# A minibinder against amidophosphoribosyltransferase

The target is amidophosphoribosyltransferase from Burkholderiales.

Target sequence: MAMAPGDRCCGRCRRQRPAYDATVTAADYALPVDRLVLQLKFGARLAHARLFGELLAAAWQASSQPSLPQLLCPVPLGPRRLAERGFNQALEIARPLGRALGVPVRARLAQRQQDTPPQSSLDWGQRAANVARAFTLDSEAALYGRHVGLVDDVMSSGATLQALALACKQAGAARVSNLVFARTPPETHQY

Starting binder: MDITDALLEAFARALLEVFKDNVPRGKSAEIKVSLDGPGYTPVIHVDKDAEGRLSARIERRRR

A model of the two together, with the target as the first chain:
């Protein structure tokens, strides 16, 4: 058996592959788009959410992805941000996006963990590292074999989407795609 | 897949509302938006006349 260490492990293998399989965005998160995102967040401008969802649907359809998500999961806000903002912009984008693509939105598929207990829950030792994770999934999610679309307004490092995608894959999802309205351009934000 | 004229018009109107005070009277500006996918860049051409009235037109700058 000819298995050489490292021969099948390219540089990307060493840089941990993401749990999500694809990312489609509609725009760069820079001037002028960043201002529209702020207006959605501050002004609850639902017309902006419809606009973003429809632009993202067009971007998805142009992207030559091999399959359409079977459900959309908006990235949930934590309870503090939800209280400050009063709504989840990812959900507000996901609704018109799902309507345009013909894909159902699972508004409550995922929740952010609230005030997770510290090390005092070591009886759940296998869960202690997972308590530091951002998300739990609905116990009746039924993701096995499914293509899940994760929806958010902005992606920068991708850490949030990576965590949610990993949770979906651990629940049996076959494919996870990010559908994000705007992405921070990687080379213009090296500062 | 193309973005409909109605959708692009709504997008331009939202941008115009954001930037209306950044265009001096009697001046013009271009707002270029990096959209992924359709193979063109929307360019919104904004003019503000001497009375402060805004007008805009949209160019699909292709290929």
């Amino acid at each position: 058996m000819a298995m050489a260490p490292g021969d099948r492990c390219c540089g990307r293998c060493r840089r941990q592959r993401p749990a999500y399989d694809a990312t489609v965005t509609a725009a760069d998160y820079a001037l002028p788009v960043d201002r529209l995102v702020l207006q959605l967040k501050f002004g609850a401008r639902l017309a902006h959410a419809r606009l973003f969802g429809e632009l993202l649907a067009a971007a998805w359809q142009a992207s030559s992805q091999p399959s359409l998500p079977q459900l959309l999961c908006p990235v949930p806000l934590g309870p503090r941000r939800l209280a400050e903002r009063g709504f989840n912009q990812a959900l507000e984008i996901a609704r018109p996006l799902g309507r345009a693509l013909g894909v159902p939105v699972r508004a409550r598929l995922a929740q952010r963990q609230q005030d997770t207990p510290p090390q005092s829950s070591l009886d759940w030792g296998q869960r202690a590292a997972n308590v530091a994770r951002a998300f739990t999934l609905d116990s009746e999610a039924a993701l096995y074999g499914r293509h899940v679309g994760l929806v958010d307004d902005v992606m920068s490092s991708g850490a949030t989407l990576q965590a949610l995608a990993l949770a979906c894959k651990q629940a049996g999802a076959a494919r996870v795609s990010n559908l994000v309205f705007a992405r921070t351009p990687p080379e213009t934000h090296q500062y | 897949m193309d973005i409909t004229d109605a959708l692009l018009e709504a997008f331009a109107r939202a941008l115009l509302e954001v930037f209306k005070d950044n265009v001096p009277r009697g001046k013009s500006a271009e707002i270029k938006v990096s959209l992924d996918g359709p193979g063109y860049t929307p360019v919104i051409h904004v003019d503000k006349d001497a009375e402060g009235r805004l007008s805009a037109r949209i160019e699909r700058r292709r290929r």

All structures and binding outcomes here are computed, not measured.

## The binder's first helix and the loop around position 36

The first design has arginine in place of the binder's Leu7, glutamine in place of Phe11, tyrosine in place of Phe19 and leucine in place of Asp36. In the prediction, it looks like a large step backward, and no reliable pose emerges. Leu7 and Phe11 originally lie against the target's Leu51 and Leu55, while Asp36 hydrogen-bonds to its Thr25. Polar groups on the leucine patch and a nonpolar one beside the threonine may both be mismatched.

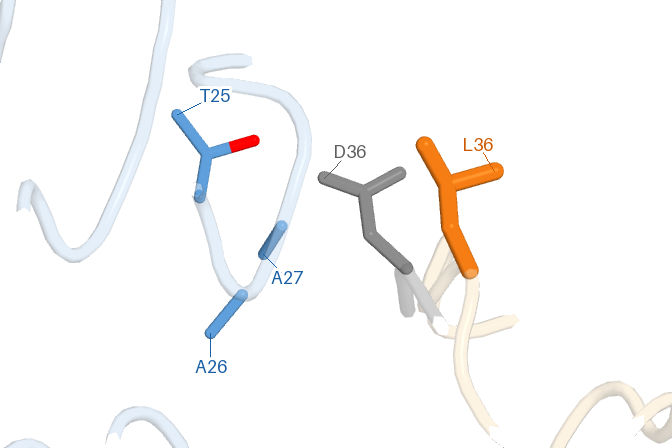
Leucine in place of Asp36, overlaid on the earlier pose near Thr25, Ala26 and Ala27, with the old side chain gray, the new one orange and target residues blue. In every panel, a dashed line is a polar contact in that particular model; only those that persist from model to model count as bonds in the text.

Where histidine replaces the binder's Ala10, leucine Phe11, tyrosine Leu35 and glutamate Asp36, predicted affinity falls steeply, and the binder cannot be placed with confidence. Glutamate may overreach the target's Thr25, and tyrosine may crowd its Ala26 and Ala27, but the mutations cannot be judged separately.

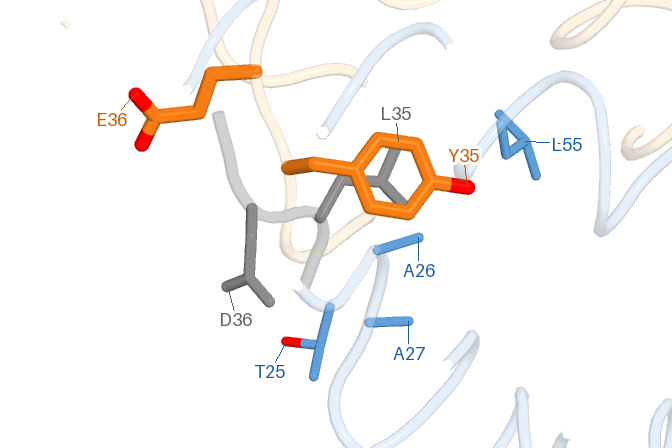
Tyrosine in place of Leu35 and glutamate in place of Asp36, overlaid on the earlier pose near the target's Thr25, Ala26, Ala27 and Leu55.

With arginine in place of the binder's Val18 and phenylalanine in place of Ser34, the design is expected to underperform the starting binder. Its pose is uncertain. Val18 rests on the target's Arg35, which could repel another arginine, and phenylalanine may be too bulky beside the target's Asp28.

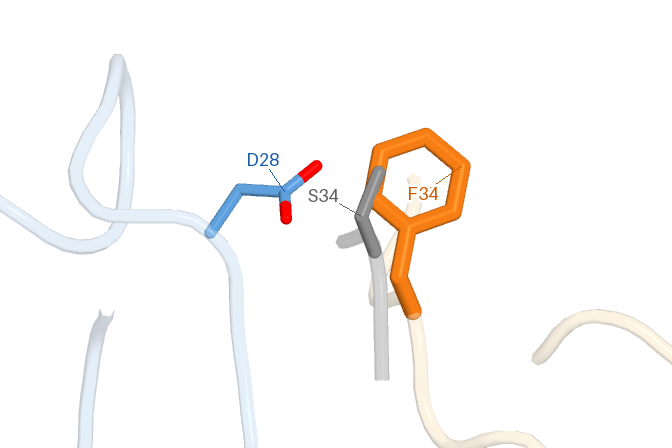
Phenylalanine in place of Ser34, overlaid on the earlier pose beside the target's Asp28.

## The helix against the target's leucine patch

According to the prediction, isoleucine in place of the binder's Leu7 and lysine in place of Ala14 give weaker binding. Lys14 reaches the target's Leu51, but Ile7 only grazes Leu55 and Ala58, whereas leucine fits against Leu51, Glu54 and Leu55. Side-chain shape therefore seems to matter at position 7.

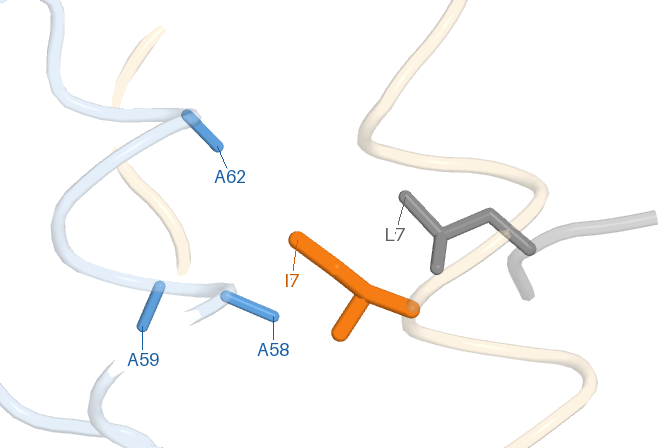
Isoleucine in place of Leu7, with the old binder overlaid on the new pose, near the target's Ala58, Ala59 and Ala62.

The mutant with valine in place of the binder's Phe11 and glycine in place of Ala14 looks like a major setback in the model, which finds no dependable pose. Both mutations remove nonpolar surface facing the target's Leu36 and Leu51, and glycine may also loosen the helix.

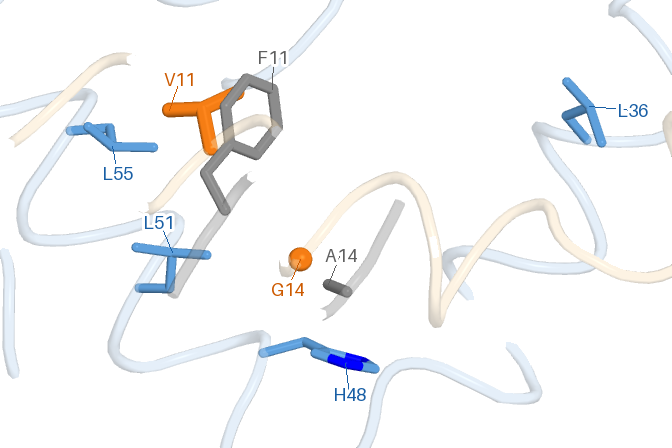
Valine in place of Phe11 and glycine in place of Ala14, with the target's Leu36, His48, Leu51 and Leu55.

Where histidines replace the binder's Phe11 and Lys32, computed affinity drops sharply and the pose is unresolved. Lys32 only brushes the target's Pro32, so the likelier cause is a polar ring among the target leucines that Phe11 covers.

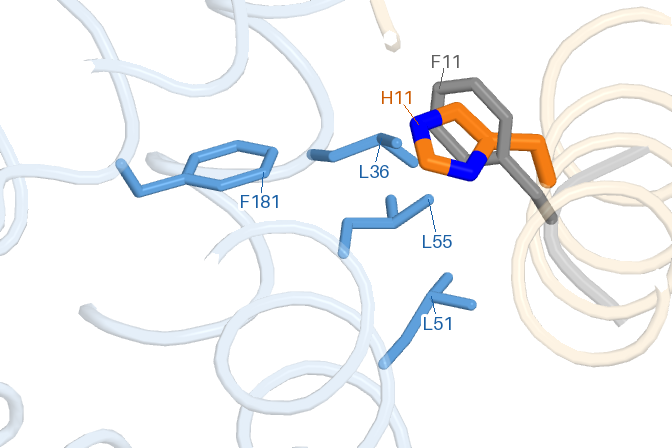
Histidine in place of Phe11, overlaid on the earlier pose among the target's Leu36, Leu51, Leu55 and Phe181.

## Along the helix and back to the loop

With leucine in place of the binder's Val18 and asparagine in place of Asp36, the design is predicted to outperform the starting binder by a wide margin. The longer Leu18 keeps the contact with the target's Arg35 and also reaches its Leu36 and Gln39. Asn36 retains the bonds to the target's Thr25 and Ala26 and adds one to the Thr25 backbone, plausibly because an amide can donate hydrogen bonds as well as accept them. The binder's Val33 also meets the target's Pro32. Either mutation could account for the gain, and both are carried forward.

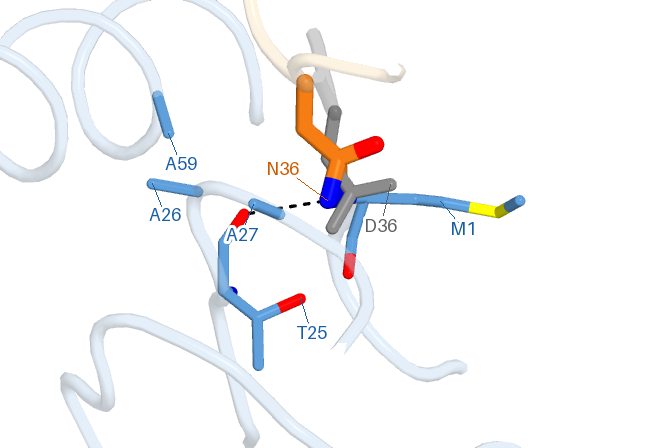
Asparagine in place of Asp36, near the target's Thr25, Ala26 and Ala27.

The prediction has a variant with arginine in place of the binder's Leu7, valine in place of Phe11, phenylalanine in place of Leu15 and leucine in place of Gly37 binding far worse than the best design so far. Arg7 forms a salt bridge with the target's Glu54, but the pose shifts. Phe15 leaves the target's Pro32 and Leu36 for Phe181, and the binder's Leu18 loses its former partners. The salt bridge apparently cannot offset the displaced packing.

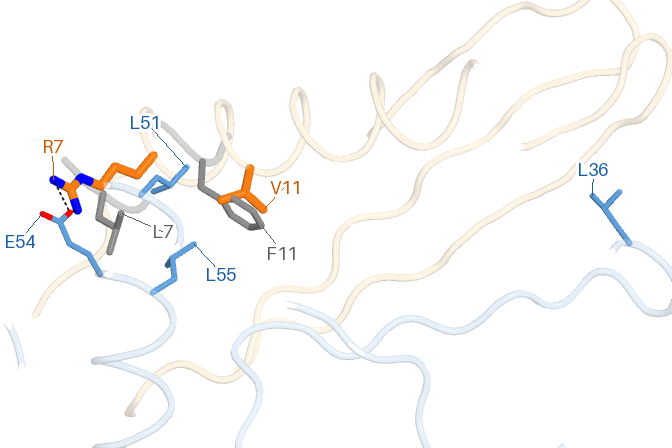
Arginine in place of Leu7 and valine in place of Phe11, with the target's Leu36, Leu51, Glu54 and Leu55.

Asparagine in place of the binder's Met1 and methionine in place of Leu7 look like a step backward in the calculation. Position 1 loses the target's Gln61. Met7 keeps the target's Glu54 and Leu55 but gives up Leu51, which the binder's Phe11 now touches. Either loss could contribute.

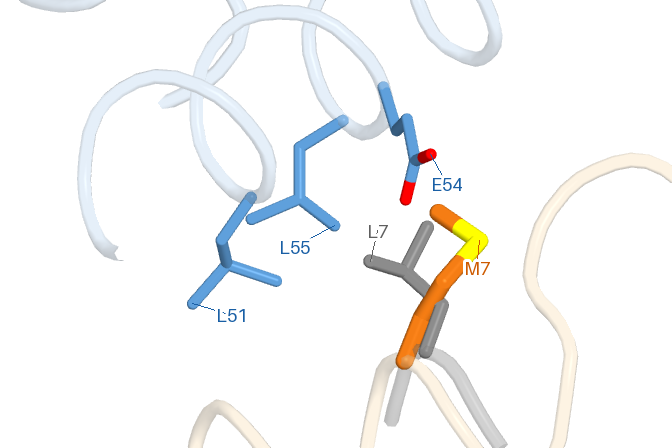
Methionine in place of Leu7, with the target's Leu51, Glu54 and Leu55.

Where leucine replaces the binder's Phe11 and aspartate replaces Glu17, predicted affinity climbs. Position 11 stays nonpolar, moving from the target's Leu36 and Leu55 to Leu51. Asp17 forms a salt bridge with the target's Arg45, whereas the longer glutamate has no stable partner. This may outweigh the contacts that the binder's Phe19 and Val33 lose. Both mutations are kept, so leucine at position 11, also present in the second design, can be accommodated.

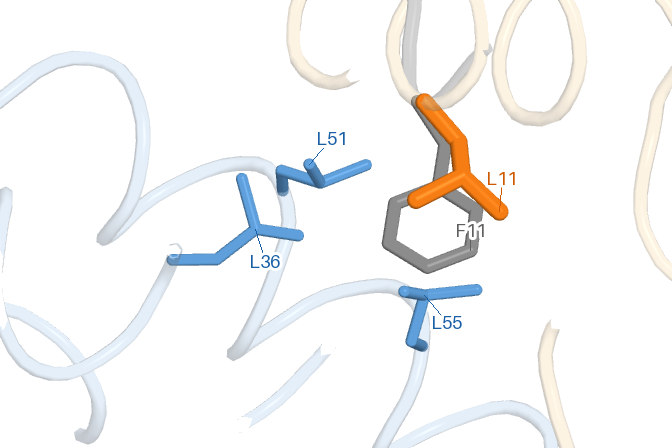
Leucine in place of Phe11, with the target's Leu36, Leu51 and Leu55.

## The loop near the target's Asp28 and the adjoining helix

With valine in place of the binder's Ile3 and proline in place of Ser34, the design is computed to roughly match the best design so far. Val3 still touches the target's Leu55. Pro34 keeps the backbone hydrogen bond to the target's Asp28 and trades serine's side-chain bond for packing against its Asp28 and Val33. The exchange appears about even, and neither mutation is adopted here.

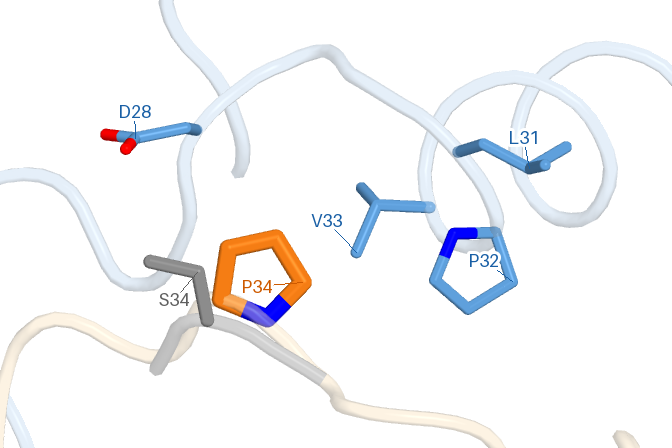
Proline in place of Ser34, with the target's Asp28, Leu31, Pro32 and Val33.

According to the model, phenylalanine in place of the binder's Met1, glutamine in place of Leu7, isoleucine in place of Ala10 and methionine in place of Leu18 weaken binding greatly. Met18 keeps leucine's partners, Phe1 adds the target's Ala58, and Ile10 hardly makes contact. Suspicion falls on the polar Gln7, which leaves the target's Glu54 and Leu55 for Leu51.

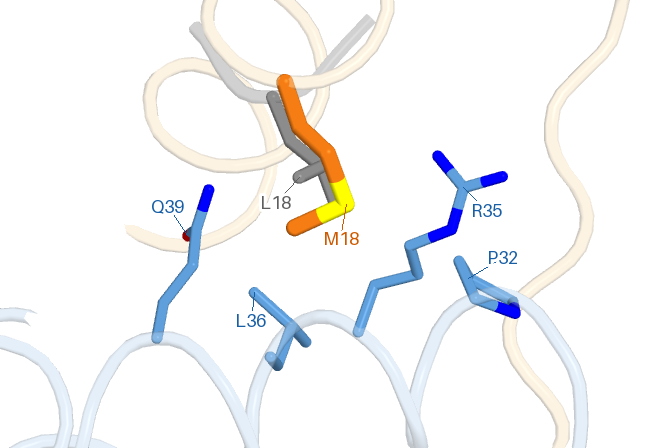
Methionine in place of Leu18, with the target's Pro32, Arg35, Leu36 and Gln39.

The mutant with phenylalanine in place of the binder's Ala14, histidine in place of Ser34, methionine in place of Leu35 and phenylalanine in place of Asn36 looks far poorer in the prediction. No convincing pose is found. The rings may crowd the interface, and Phe36 cannot make asparagine's side-chain hydrogen bonds to the target's Thr25.

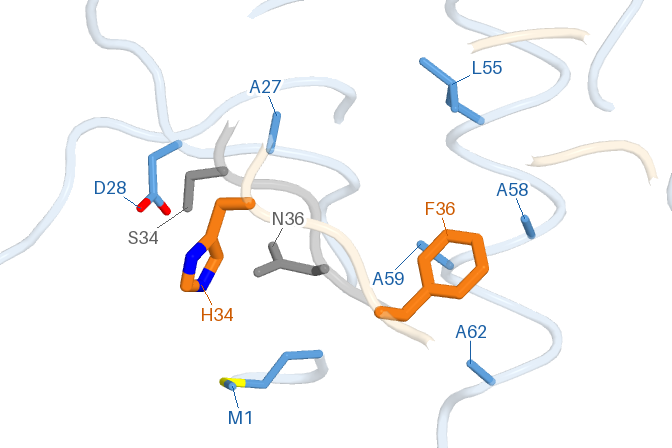
Histidine in place of Ser34 and phenylalanine in place of Asn36, overlaid on the earlier pose near the target's Ala27, Asp28, Leu55 and Ala59.

## The strands and helix around the target's Pro32

Where tyrosine replaces the binder's Leu11 and glutamates replace Ile31, Asn36 and Gly37, modelled affinity plunges, leaving no trustworthy pose. Ile31 normally lies against the target's Pro32, a nonpolar ring poorly suited to a charged partner. Glutamate at position 36 also lacks asparagine's donor group.

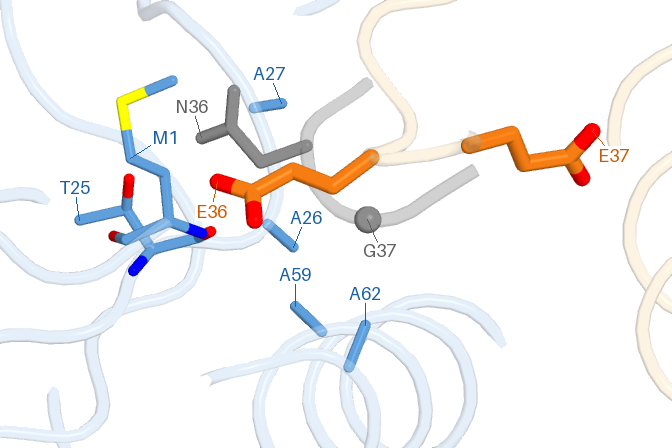
Glutamates in place of Asn36 and Gly37, overlaid on the earlier pose near the target's Thr25, Ala26, Ala27 and Ala62.

With methionine in place of the binder's Leu11 and alanine in place of Leu15, the design is expected to fall well short of the best design so far. Its placement is again uncertain. Alanine is probably too short to fill Leu15's space against the target's Pro32 and Leu36, although Met11 may share responsibility.

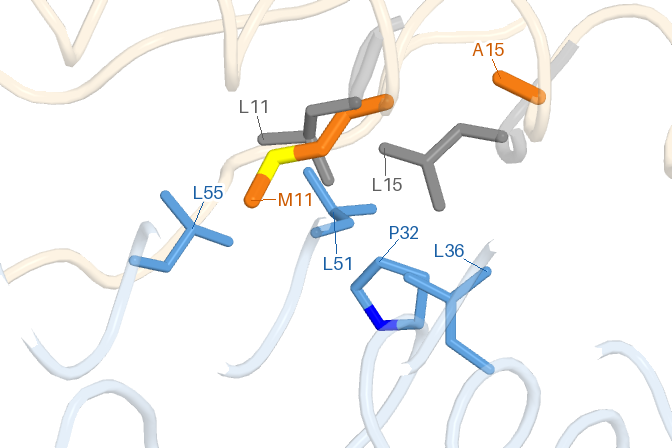
Methionine in place of Leu11 and alanine in place of Leu15, overlaid on the earlier pose with the target's Pro32, Leu36, Leu51 and Leu55.

By the prediction, arginine in place of the binder's Ala10, tyrosine in place of Phe19, proline in place of Ser34 and valine in place of Thr41 improve binding over the best design so far. Where alanine scarcely reaches the target, Arg10 lies along its Arg50 and Leu51 and forms a salt bridge with Glu54, despite Arg50's like charge. Tyr19 stays on the target's Pro32, Pro34 rests on its Asp28 and Val33, and Val41 makes no lasting contact. The binder's Asn36 shifts a hydrogen bond from the backbone of the target's Thr25 to that of Ala27. Arg10 is a plausible but unisolated source of the gain, and all four mutations are kept.

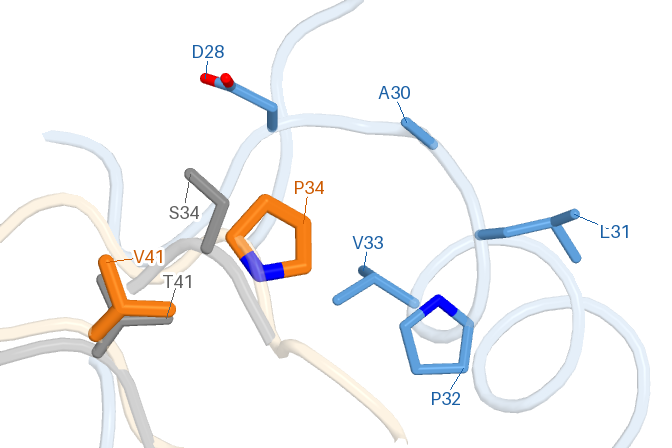
Proline in place of Ser34 and valine in place of Thr41, with the target's Asp28, Ala30, Leu31, Pro32 and Val33.

## The whole interface

This last design is the best overall, with a confidently modelled interface and much stronger predicted binding than the starting binder.

Final binder: MDITDALLERLARALLDLYKDNVPRGKSAEIKVPLNGPGYVPVIHVDKDAEGRLSARIERRRR

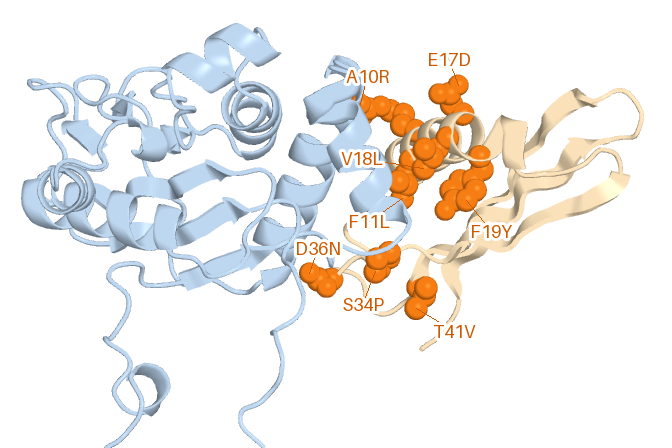
The final complex, with the target pale blue, the binder pale orange and side chains that differ from the start as orange spheres.

The predictions favor a helix presenting leucines at binder positions 7, 11, 15 and 18 to the target surface formed by Pro32, Arg35, Leu36, Gln39, Leu51 and Leu55. Binder Ile3, Ile31 and an aromatic residue at position 19 extend this packing. Charges fit at the edges, where binder Arg10 pairs with target Glu54 and binder Asp17 with target Arg45. In the binder's loop, proline or serine at position 34 and asparagine at 36 suit hydrogen bonding along the target's Thr25 to Asp28.

The predictions disfavor designs that replace the binder's Leu7 or Leu15, put polar or small residues at position 11, charge position 18 or 31, or add bulk at 14, 34 or 36. These preferences are inferences, since every design changes several residues at once.